# Tuning a nanobody against a Ferrovibrio antitoxin domain

The target is the antitoxin Xre/MbcA/ParS toxin-binding domain-containing protein from Ferrovibrio sp., and the binder is a 117-residue nanobody (VHH).

Target sequence: MEFLQETVDILGGRTVFHRRFDTPRQFDQAVRQGLPATSIASLQLGYGIRPQSILPDSTWKRRQKAGRLSPDESDKAVRIGHVLALARHVLGDDAMVRSFLNHPHPELAGDQPVNAILSEIGAREVEAILWRIFYGLPA

Starting nanobody sequence: EVQLVESGGGLVQTGGSLRLSCTASGSISRFFGMGWYRQVPGTQYELVAGIHSSGITKYEDSVKGRFTISRDNAKNTLYLQMNSLKPEDTGMYYCAGIPKENFDLSWGQGTQVTVSS

Backbone model:
């Protein structure tokens, strides 16, 4: 997985995970066991992505109390984190990433990337946009 | 608004060379990525070559090894060196870039390249 360390950092790094991940398989094992619920809080603090956009509000309250996400919720958080890691690579800093996330994009039918990355298909579309930005490619 | 202006196109024989230039009304450092595109009328635009602000490049397969894209920030210019030109390289060549201010592709007006047999 490209951008493993950036993805882990975006999800809160050592503050959230209390360990290092040296390989993608080590991180995948943690995802399958359920990531700490604070990994979603890291997405909110860093990029304004609300937990309620990732999972239903009642489910979020239970996950905060339990301290852990389900494997499926963890996988979604990692997908979002990976797109943000790519964005950081392409755009250079988090301020530019936040600006990009909130800028309506014609290739997203005028939707903002921050909303688009919440689905599997939308995340793929945002990744494609980021690679086009990286190389100066047309839509 | 940043304007991009191409120059250096023309008529050249097969096997010849041309160097295209693209200047920006502001600084080219305002772009994440820049590239050269070409179109034969009635066809889709195709990427010829792209370059990220980090220096990483990408080339369309048919031009790889013959064309070289480069940026010169001091001269505020994007270049495309075209060697070993073929008739199929004939087309209108456009400079394009993704400005930091809006994330949308900005285009120049184009410069014609015609390669004769």

The site on the target combines helical residues (His89 to Leu91, Met96, Ser99, Phe100 and Arg132 to Tyr135) with loop residues (His103, His105 to Glu107 and Gly136 to Ala139). Numbering is sequential along each chain and follows no antibody scheme.

All structures and binding outcomes here are computed predictions, and none has been measured. Each variant adds a mutation to the reference, meaning the best design so far, and is compared with it. The first reference is the starting nanobody, which has no reliably predicted position on the target.

## 1. Phe103Val

Phe103Val registers a drop in predicted affinity. The mutation replaces an aromatic ring in the binder's third binding loop, CDR3, with a short, branched side chain. Neither design docks convincingly, so the drop cannot be traced to a lost contact. Phe103 stays.

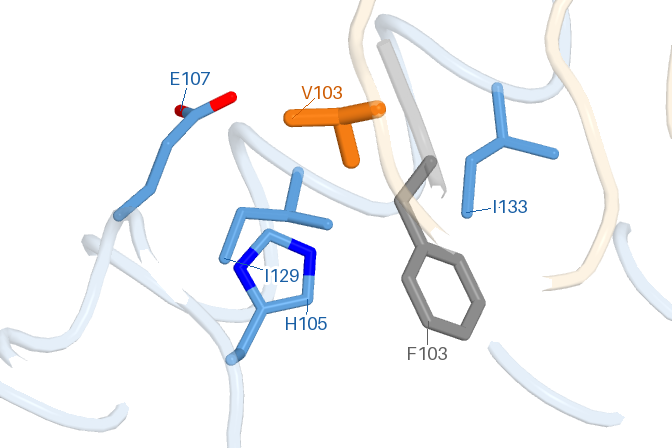
Phe103Val with the old binder laid onto the new pose, showing the old side chain in gray, the new one in orange, and target His105, Glu107, Ile129 and Ile133 in blue. These views use one predicted model apiece and draw its polar contacts as dashes; only those that persist from model to model count as bonds in the text.

## 2. Phe103Tyr

With Phe103Tyr, the predicted affinity of the binder for the target falls. Tyrosine keeps the ring and adds a hydroxyl, a group that is costly to bury without a suitable partner. The pose remains too uncertain to show whether that happens here, and the reference is unchanged.

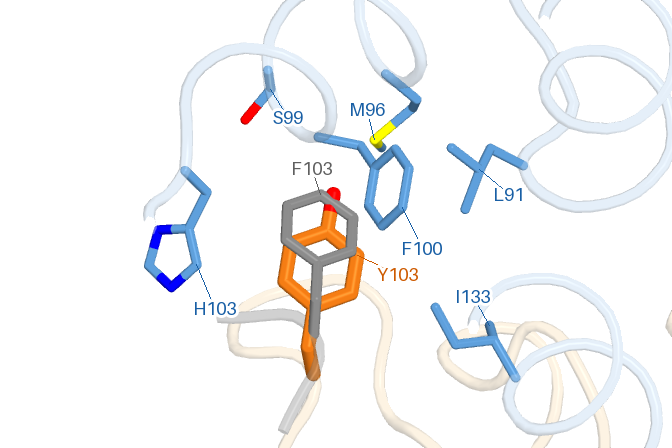
Phe103Tyr beside target Leu91, Met96, Ser99, Phe100, His103 and Ile133.

## 3. Met34Val

Carrying Met34Val, the modelled complex appears less stable than the reference. This CDR1 position usually points into a nanobody's core, so a shorter side chain might support the loop less well. There are no dependable contacts to check that idea against. Met34 is kept.

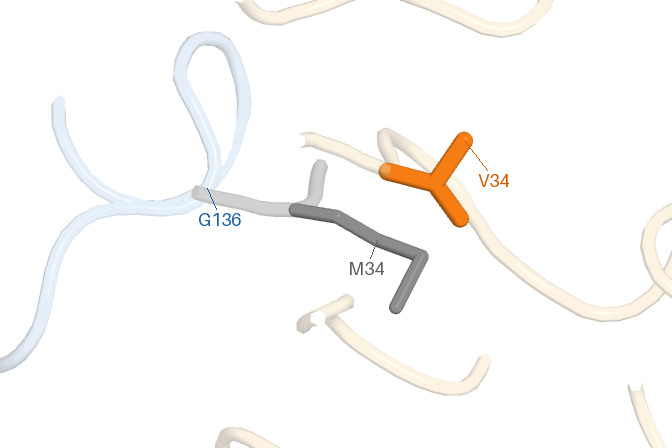
Met34Val with target Gly136.

## 4. Gly50Val

Gly50Val is marked down in predicted affinity. Valine adds bulk in CDR2 and restricts a backbone that glycine leaves flexible. Either effect could matter, but the binder's placement is unresolved before and after, and the mutation is dropped.

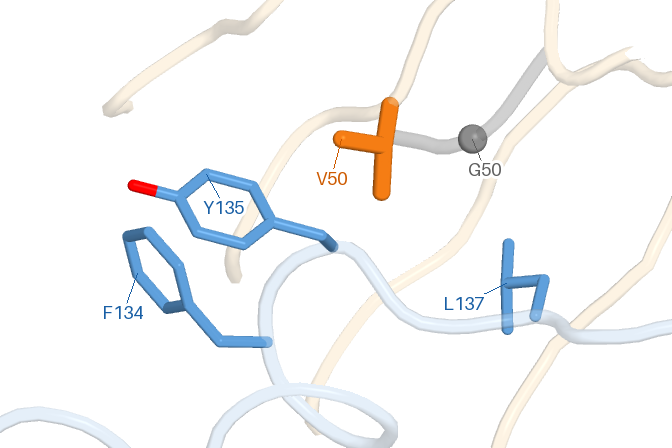
Gly50Val near target Phe134, Tyr135 and Leu137.

## 5. Ile51Ser

With Ile51Ser, computed affinity declines. An isoleucine at this CDR2 position commonly braces the loop against the nanobody's own body, which a small, polar serine may do poorly. No trustworthy interface is available to explain the result. Ile51 remains.

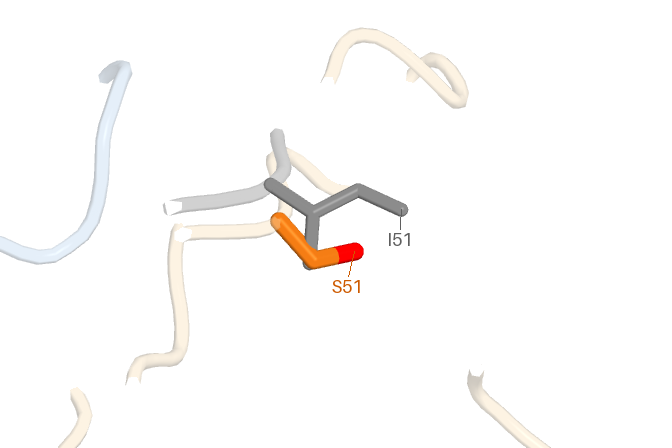
Ile51Ser, with no target residue close enough to be drawn.

## 6. Phe103Ile

The complex carrying Phe103Ile is predicted to be less stable than the reference, and its geometry is still uncertain. Isoleucine is hydrophobic but lacks a flat ring. Taken with the valine and tyrosine results, this suggests that the position prefers a side chain that is both aromatic and nonpolar, and Phe103 is retained.

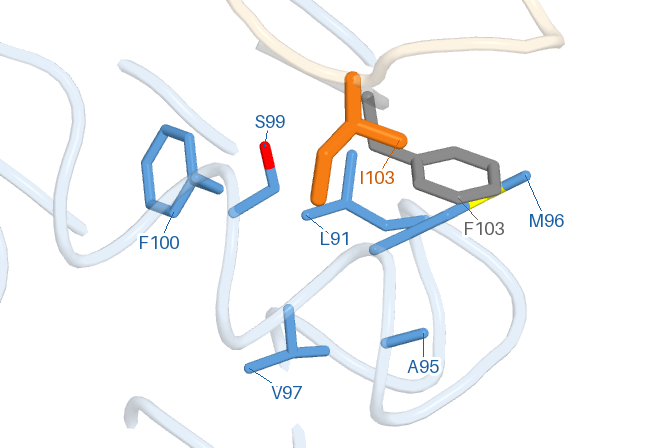
Phe103Ile with the old binder laid onto the new pose, among target Leu91, Ala95, Met96, Val97, Ser99 and Phe100.

## 7. Gly50Arg

Gly50Arg sends predicted affinity down. It puts a long, positively charged side chain at a CDR2 position that had none. Without a credible binding mode, the effects of size and charge cannot be separated. The starting design is still the reference.

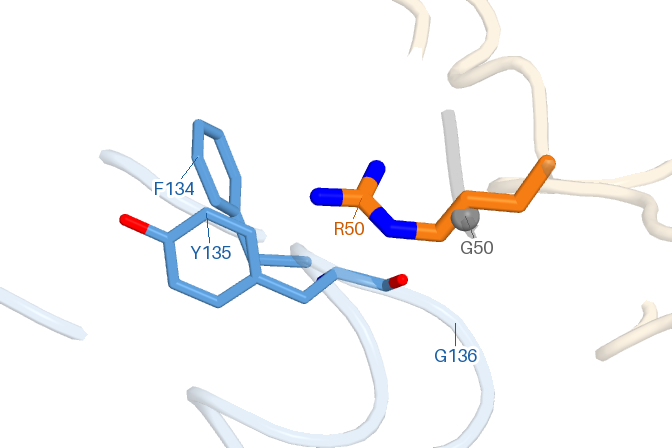
Gly50Arg near target Phe134, Tyr135 and Gly136.

## 8. Gly50Leu

With Gly50Leu, expected affinity falls, and the binder again finds no settled pose. Valine, arginine and leucine differ in shape and charge, yet all do worse than glycine. The simplest inference is that binder position 50 has little room for a side chain, at least in the starting design. Gly50 stays.

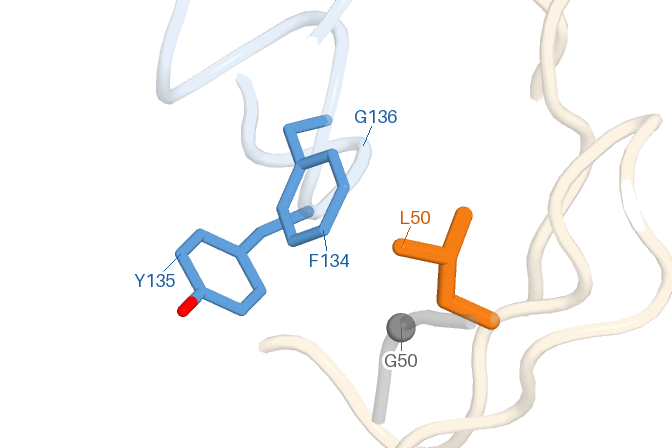
Gly50Leu near target Phe134, Tyr135 and Gly136.

## 9. Gly35His

Carrying Gly35His, the modelled complex appears more stable than the reference, and the nanobody now takes a well-defined position. The new CDR1 histidine rests against target Tyr135 and Gly136 and forms a hydrogen bond to the backbone of Gly136.

A glycine on the target leaves its backbone accessible, and histidine can reach it with a polar nitrogen while its ring covers the neighboring surface. That combination plausibly anchors the binder. This variant becomes the reference.

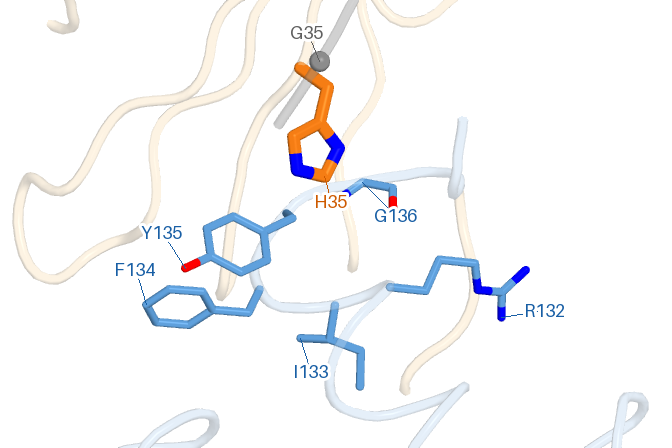
Gly35His facing the target stretch from Arg132 to Gly136.

## 10. Ile98Ser

Ile98Ser registers a large rise in predicted affinity. In the reference, this CDR3 isoleucine lies against target Ile133. Serine keeps that contact and adds a hydrogen bond to target Arg132.

Other parts of the interface adjust too. Binder Leu47 meets target Gly136 and binder Asp104 meets target Pro106, while binder Phe103 leaves target Ile133. The gain may come from the new bond, from a smaller residue letting CDR3 settle differently, or from both. Ser98 joins His35 in the new reference.

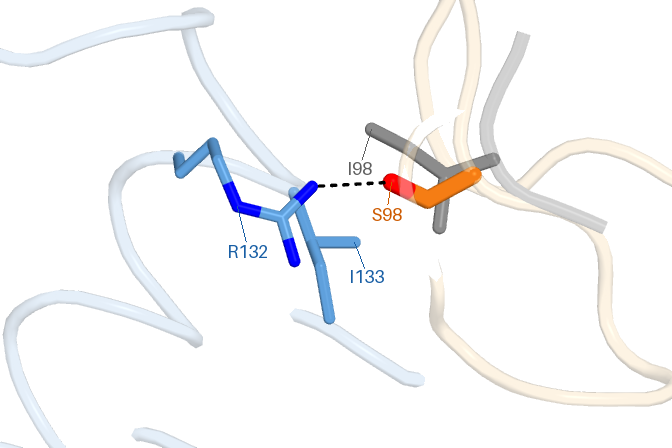
Ile98Ser beside target Arg132 and Ile133.

## 11. Lys100Val

With Lys100Val, the binder's predicted affinity falls. Both residues touch target Met96 from CDR3, so the contacts alone do not explain the loss. Lysine has a long hydrocarbon stem beneath its charge, which may follow a methionine more closely than the short valine can. Lys100 is kept.

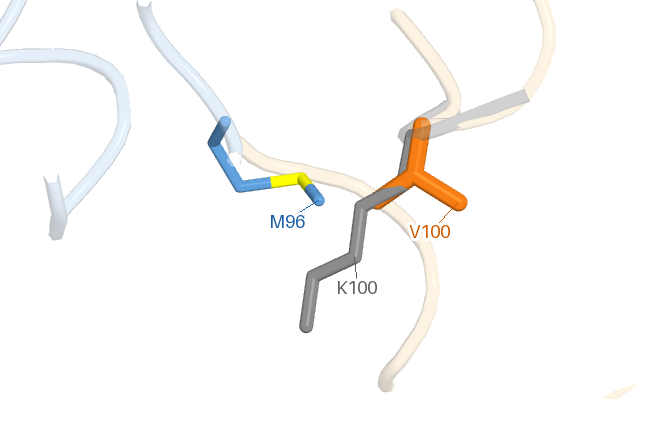
Lys100Val beside target Met96.

## 12. Gly33Ile

Carrying Gly33Ile, the computed complex looks far less stable than the reference. Gly33 in the binder's CDR1 only grazes target Ile133 and Phe134, yet with isoleucine there the nanobody can no longer be placed reliably.

A residue with little contact does not always offer space to fill. Here glycine probably allows a close approach that a branched side chain obstructs, and it stays in the reference.

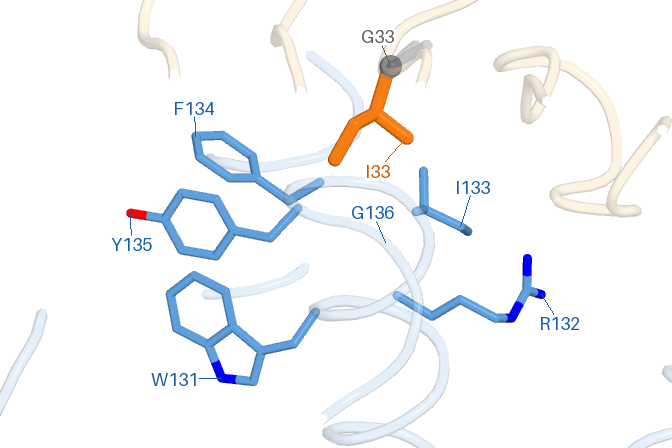
The Gly33Ile variant laid onto the earlier design's pose, with target Trp131 to Gly136.

## 13. His35Asn

His35Asn is marked down in predicted affinity. In the current reference, binder His35 sits against target Tyr135 and Gly136, with its hydrogen bond going to the Tyr135 backbone. Asparagine loses the bond and only brushes those residues.

Although it can also form hydrogen bonds, asparagine seems to lack the reach and surface of the ring. Binder Phe103 gains contact with target Met96 and Ile133, evidently without making up the difference. His35 remains.

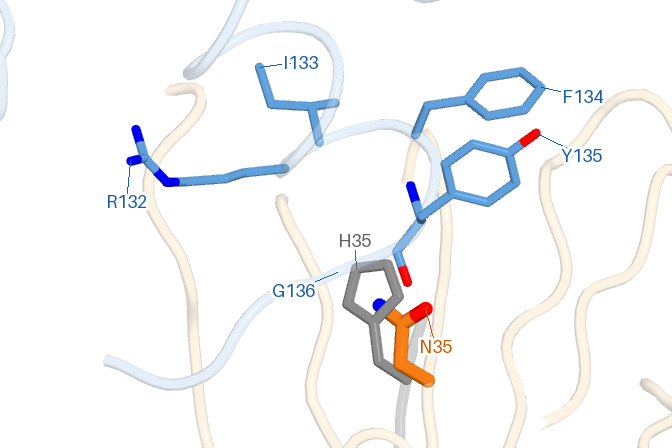
His35Asn facing target Arg132 to Gly136.

## 14. Phe32Gly

With Phe32Gly, predicted affinity falls steeply. The CDR1 phenylalanine covers a hydrophobic patch formed by target Leu91, Met96 and Ile133, and without it the binding mode becomes uncertain.

The ring bridges residues far apart in the target's sequence, making it a likely anchor. Glycine removes that surface and may also loosen the loop. Phe32 is retained.

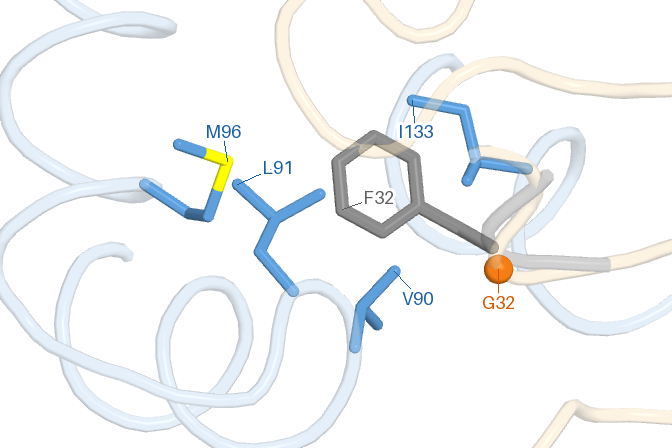
The Phe32Gly variant laid onto the earlier design's pose, with target Val90, Leu91, Met96 and Ile133.

## 15. Leu105Arg

Carrying Leu105Arg, the modelled complex appears more stable than the reference. The CDR3 leucine lies against target Arg132, and arginine keeps that contact while bringing like charges close together, which would normally be a penalty.

The explanation may lie elsewhere: binder His35 gains a hydrogen bond to the backbone of target Phe134, and binder Tyr37, in the framework, reaches target Ala139. A better fit along this stretch could outweigh the repulsion. Arg105 is carried forward with His35 and Ser98.

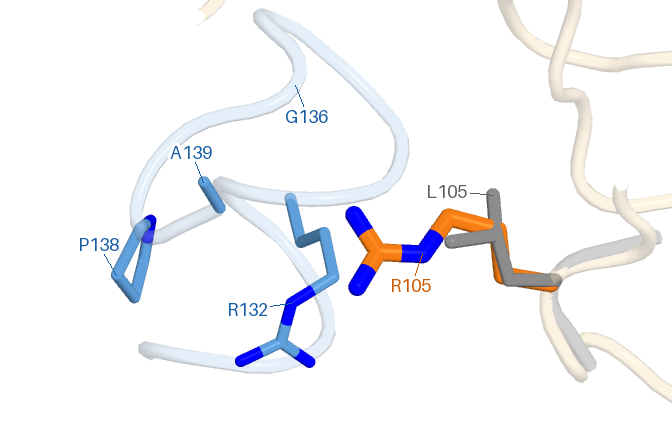
Leu105Arg with target Arg132, Gly136, Pro138 and Ala139.

## 16. Phe103Tyr

Phe103Tyr, made this time in the updated reference, registers a large drop in predicted affinity. Binder Phe103 nestles among target Leu91, Ser99, Phe100 and His103, and its backbone forms a hydrogen bond to target His105. Tyrosine keeps all of this, touches target Met96, and adds hydrogen bonds to target Ser99 and the backbone of target Phe100.

Its neighbors fare worse: binder Lys100 loses target Met96, and binder Asn102 loses target His103. Accommodating the hydroxyl may displace the loop, and the new bonds may not repay the cost of taking that group out of water. Extra contacts at one residue can thus accompany a poorer design. Phe103 stays.

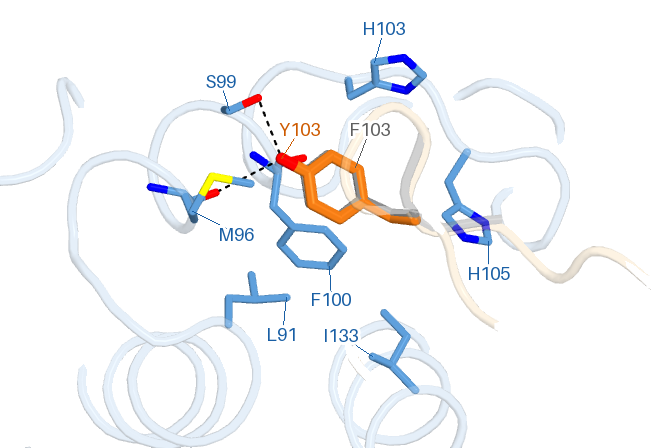
Phe103Tyr among target Leu91, Met96, Ser99, Phe100, His103, His105 and Ile133.

## 17. His52Leu

With His52Leu, computed affinity falls sharply. The CDR2 histidine forms a hydrogen bond to the backbone of target Val90 and leans on target Phe134, whereas the leucine variant has no dependable pose.

Leucine offers hydrophobic surface but has neither a flat ring nor a polar group, and either loss could be responsible. His52 is kept.

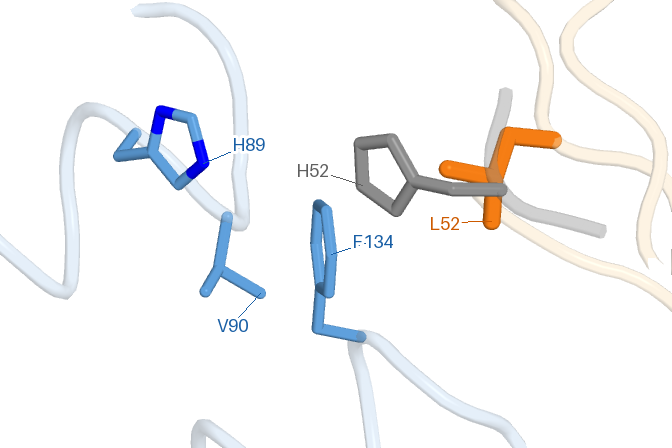
His52Leu near target His89, Val90 and Phe134.

## 18. Asp104Asn

Carrying Asp104Asn, the modelled complex appears about as stable as the reference. The CDR3 aspartate rests on target Pro106, close to the like charge of target Glu107. Asparagine keeps the proline contact and removes the negative charge, so the even result suggests that the repulsion costs little, perhaps because water screens it. The reference keeps Asp104.

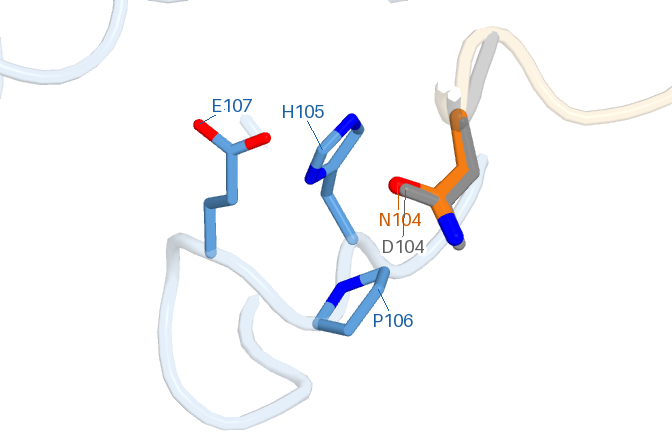
Asp104Asn beside target His105, Pro106 and Glu107.

## The resulting design

The best design carries Gly35His, Ile98Ser and Leu105Arg. It is predicted to bind far better than the starting nanobody, and its interface is modelled with confidence.

Final nanobody sequence: EVQLVESGGGLVQTGGSLRLSCTASGSISRFFGMHWYRQVPGTQYELVAGIHSSGITKYEDSVKGRFTISRDNAKNTLYLQMNSLKPEDTGMYYCAGSPKENFDRSWGQGTQVTVSS

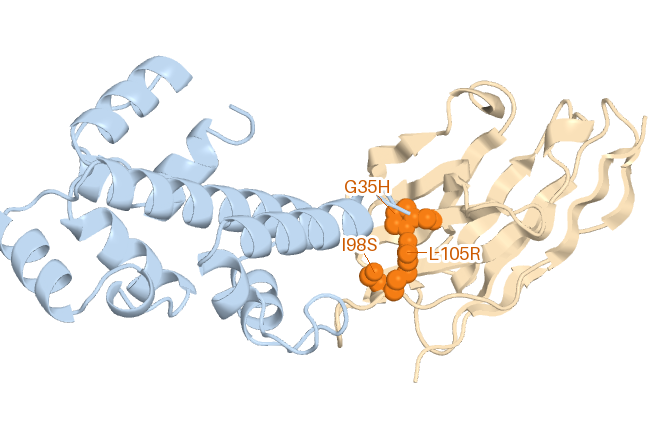
The whole final complex, with the target in pale blue, the binder in pale orange and the side chains introduced by Gly35His, Ile98Ser and Leu105Arg as orange spheres.

## What this target wants from a binder

The predictions favor nonpolar aromatic rings on the helical surface around target Leu91. Binder Phe32 spans target Leu91, Met96 and Ile133, while binder Phe103 fits among target Leu91, Ser99, Phe100 and His103. Nearby, a long lysine at binder position 100 lies against target Met96 and is preferred to valine.

They also favor polar rings that bond to the target's backbone. In the final model, binder His35 bonds to target Phe134 and Gly136, and binder His52 to target Val90. Binder Tyr37 bonds to target Gly136 as well, and binder Ile56, Lys58 and Leu47 touch target Phe134, Tyr135 and Leu137 respectively, although no variant tests these supporting residues.

Near target Arg132 and Ile133, the models prefer a small serine at binder position 98 and arginine at 105 to the original hydrophobic residues. Both benefits may be partly indirect, since the serine's bond to target Arg132 is absent from the final model and the arginine sits beside a like charge. Binder position 104 accepts aspartate or asparagine about equally.

The mutations that the predictions disfavor are those that add bulk at binder Gly33, remove the rings at 32, 35 or 52, or alter Phe103, even by a hydroxyl. On weaker evidence, from designs with uncertain poses, they also favor leaving the binder's Met34, Gly50 and Ile51 as they are.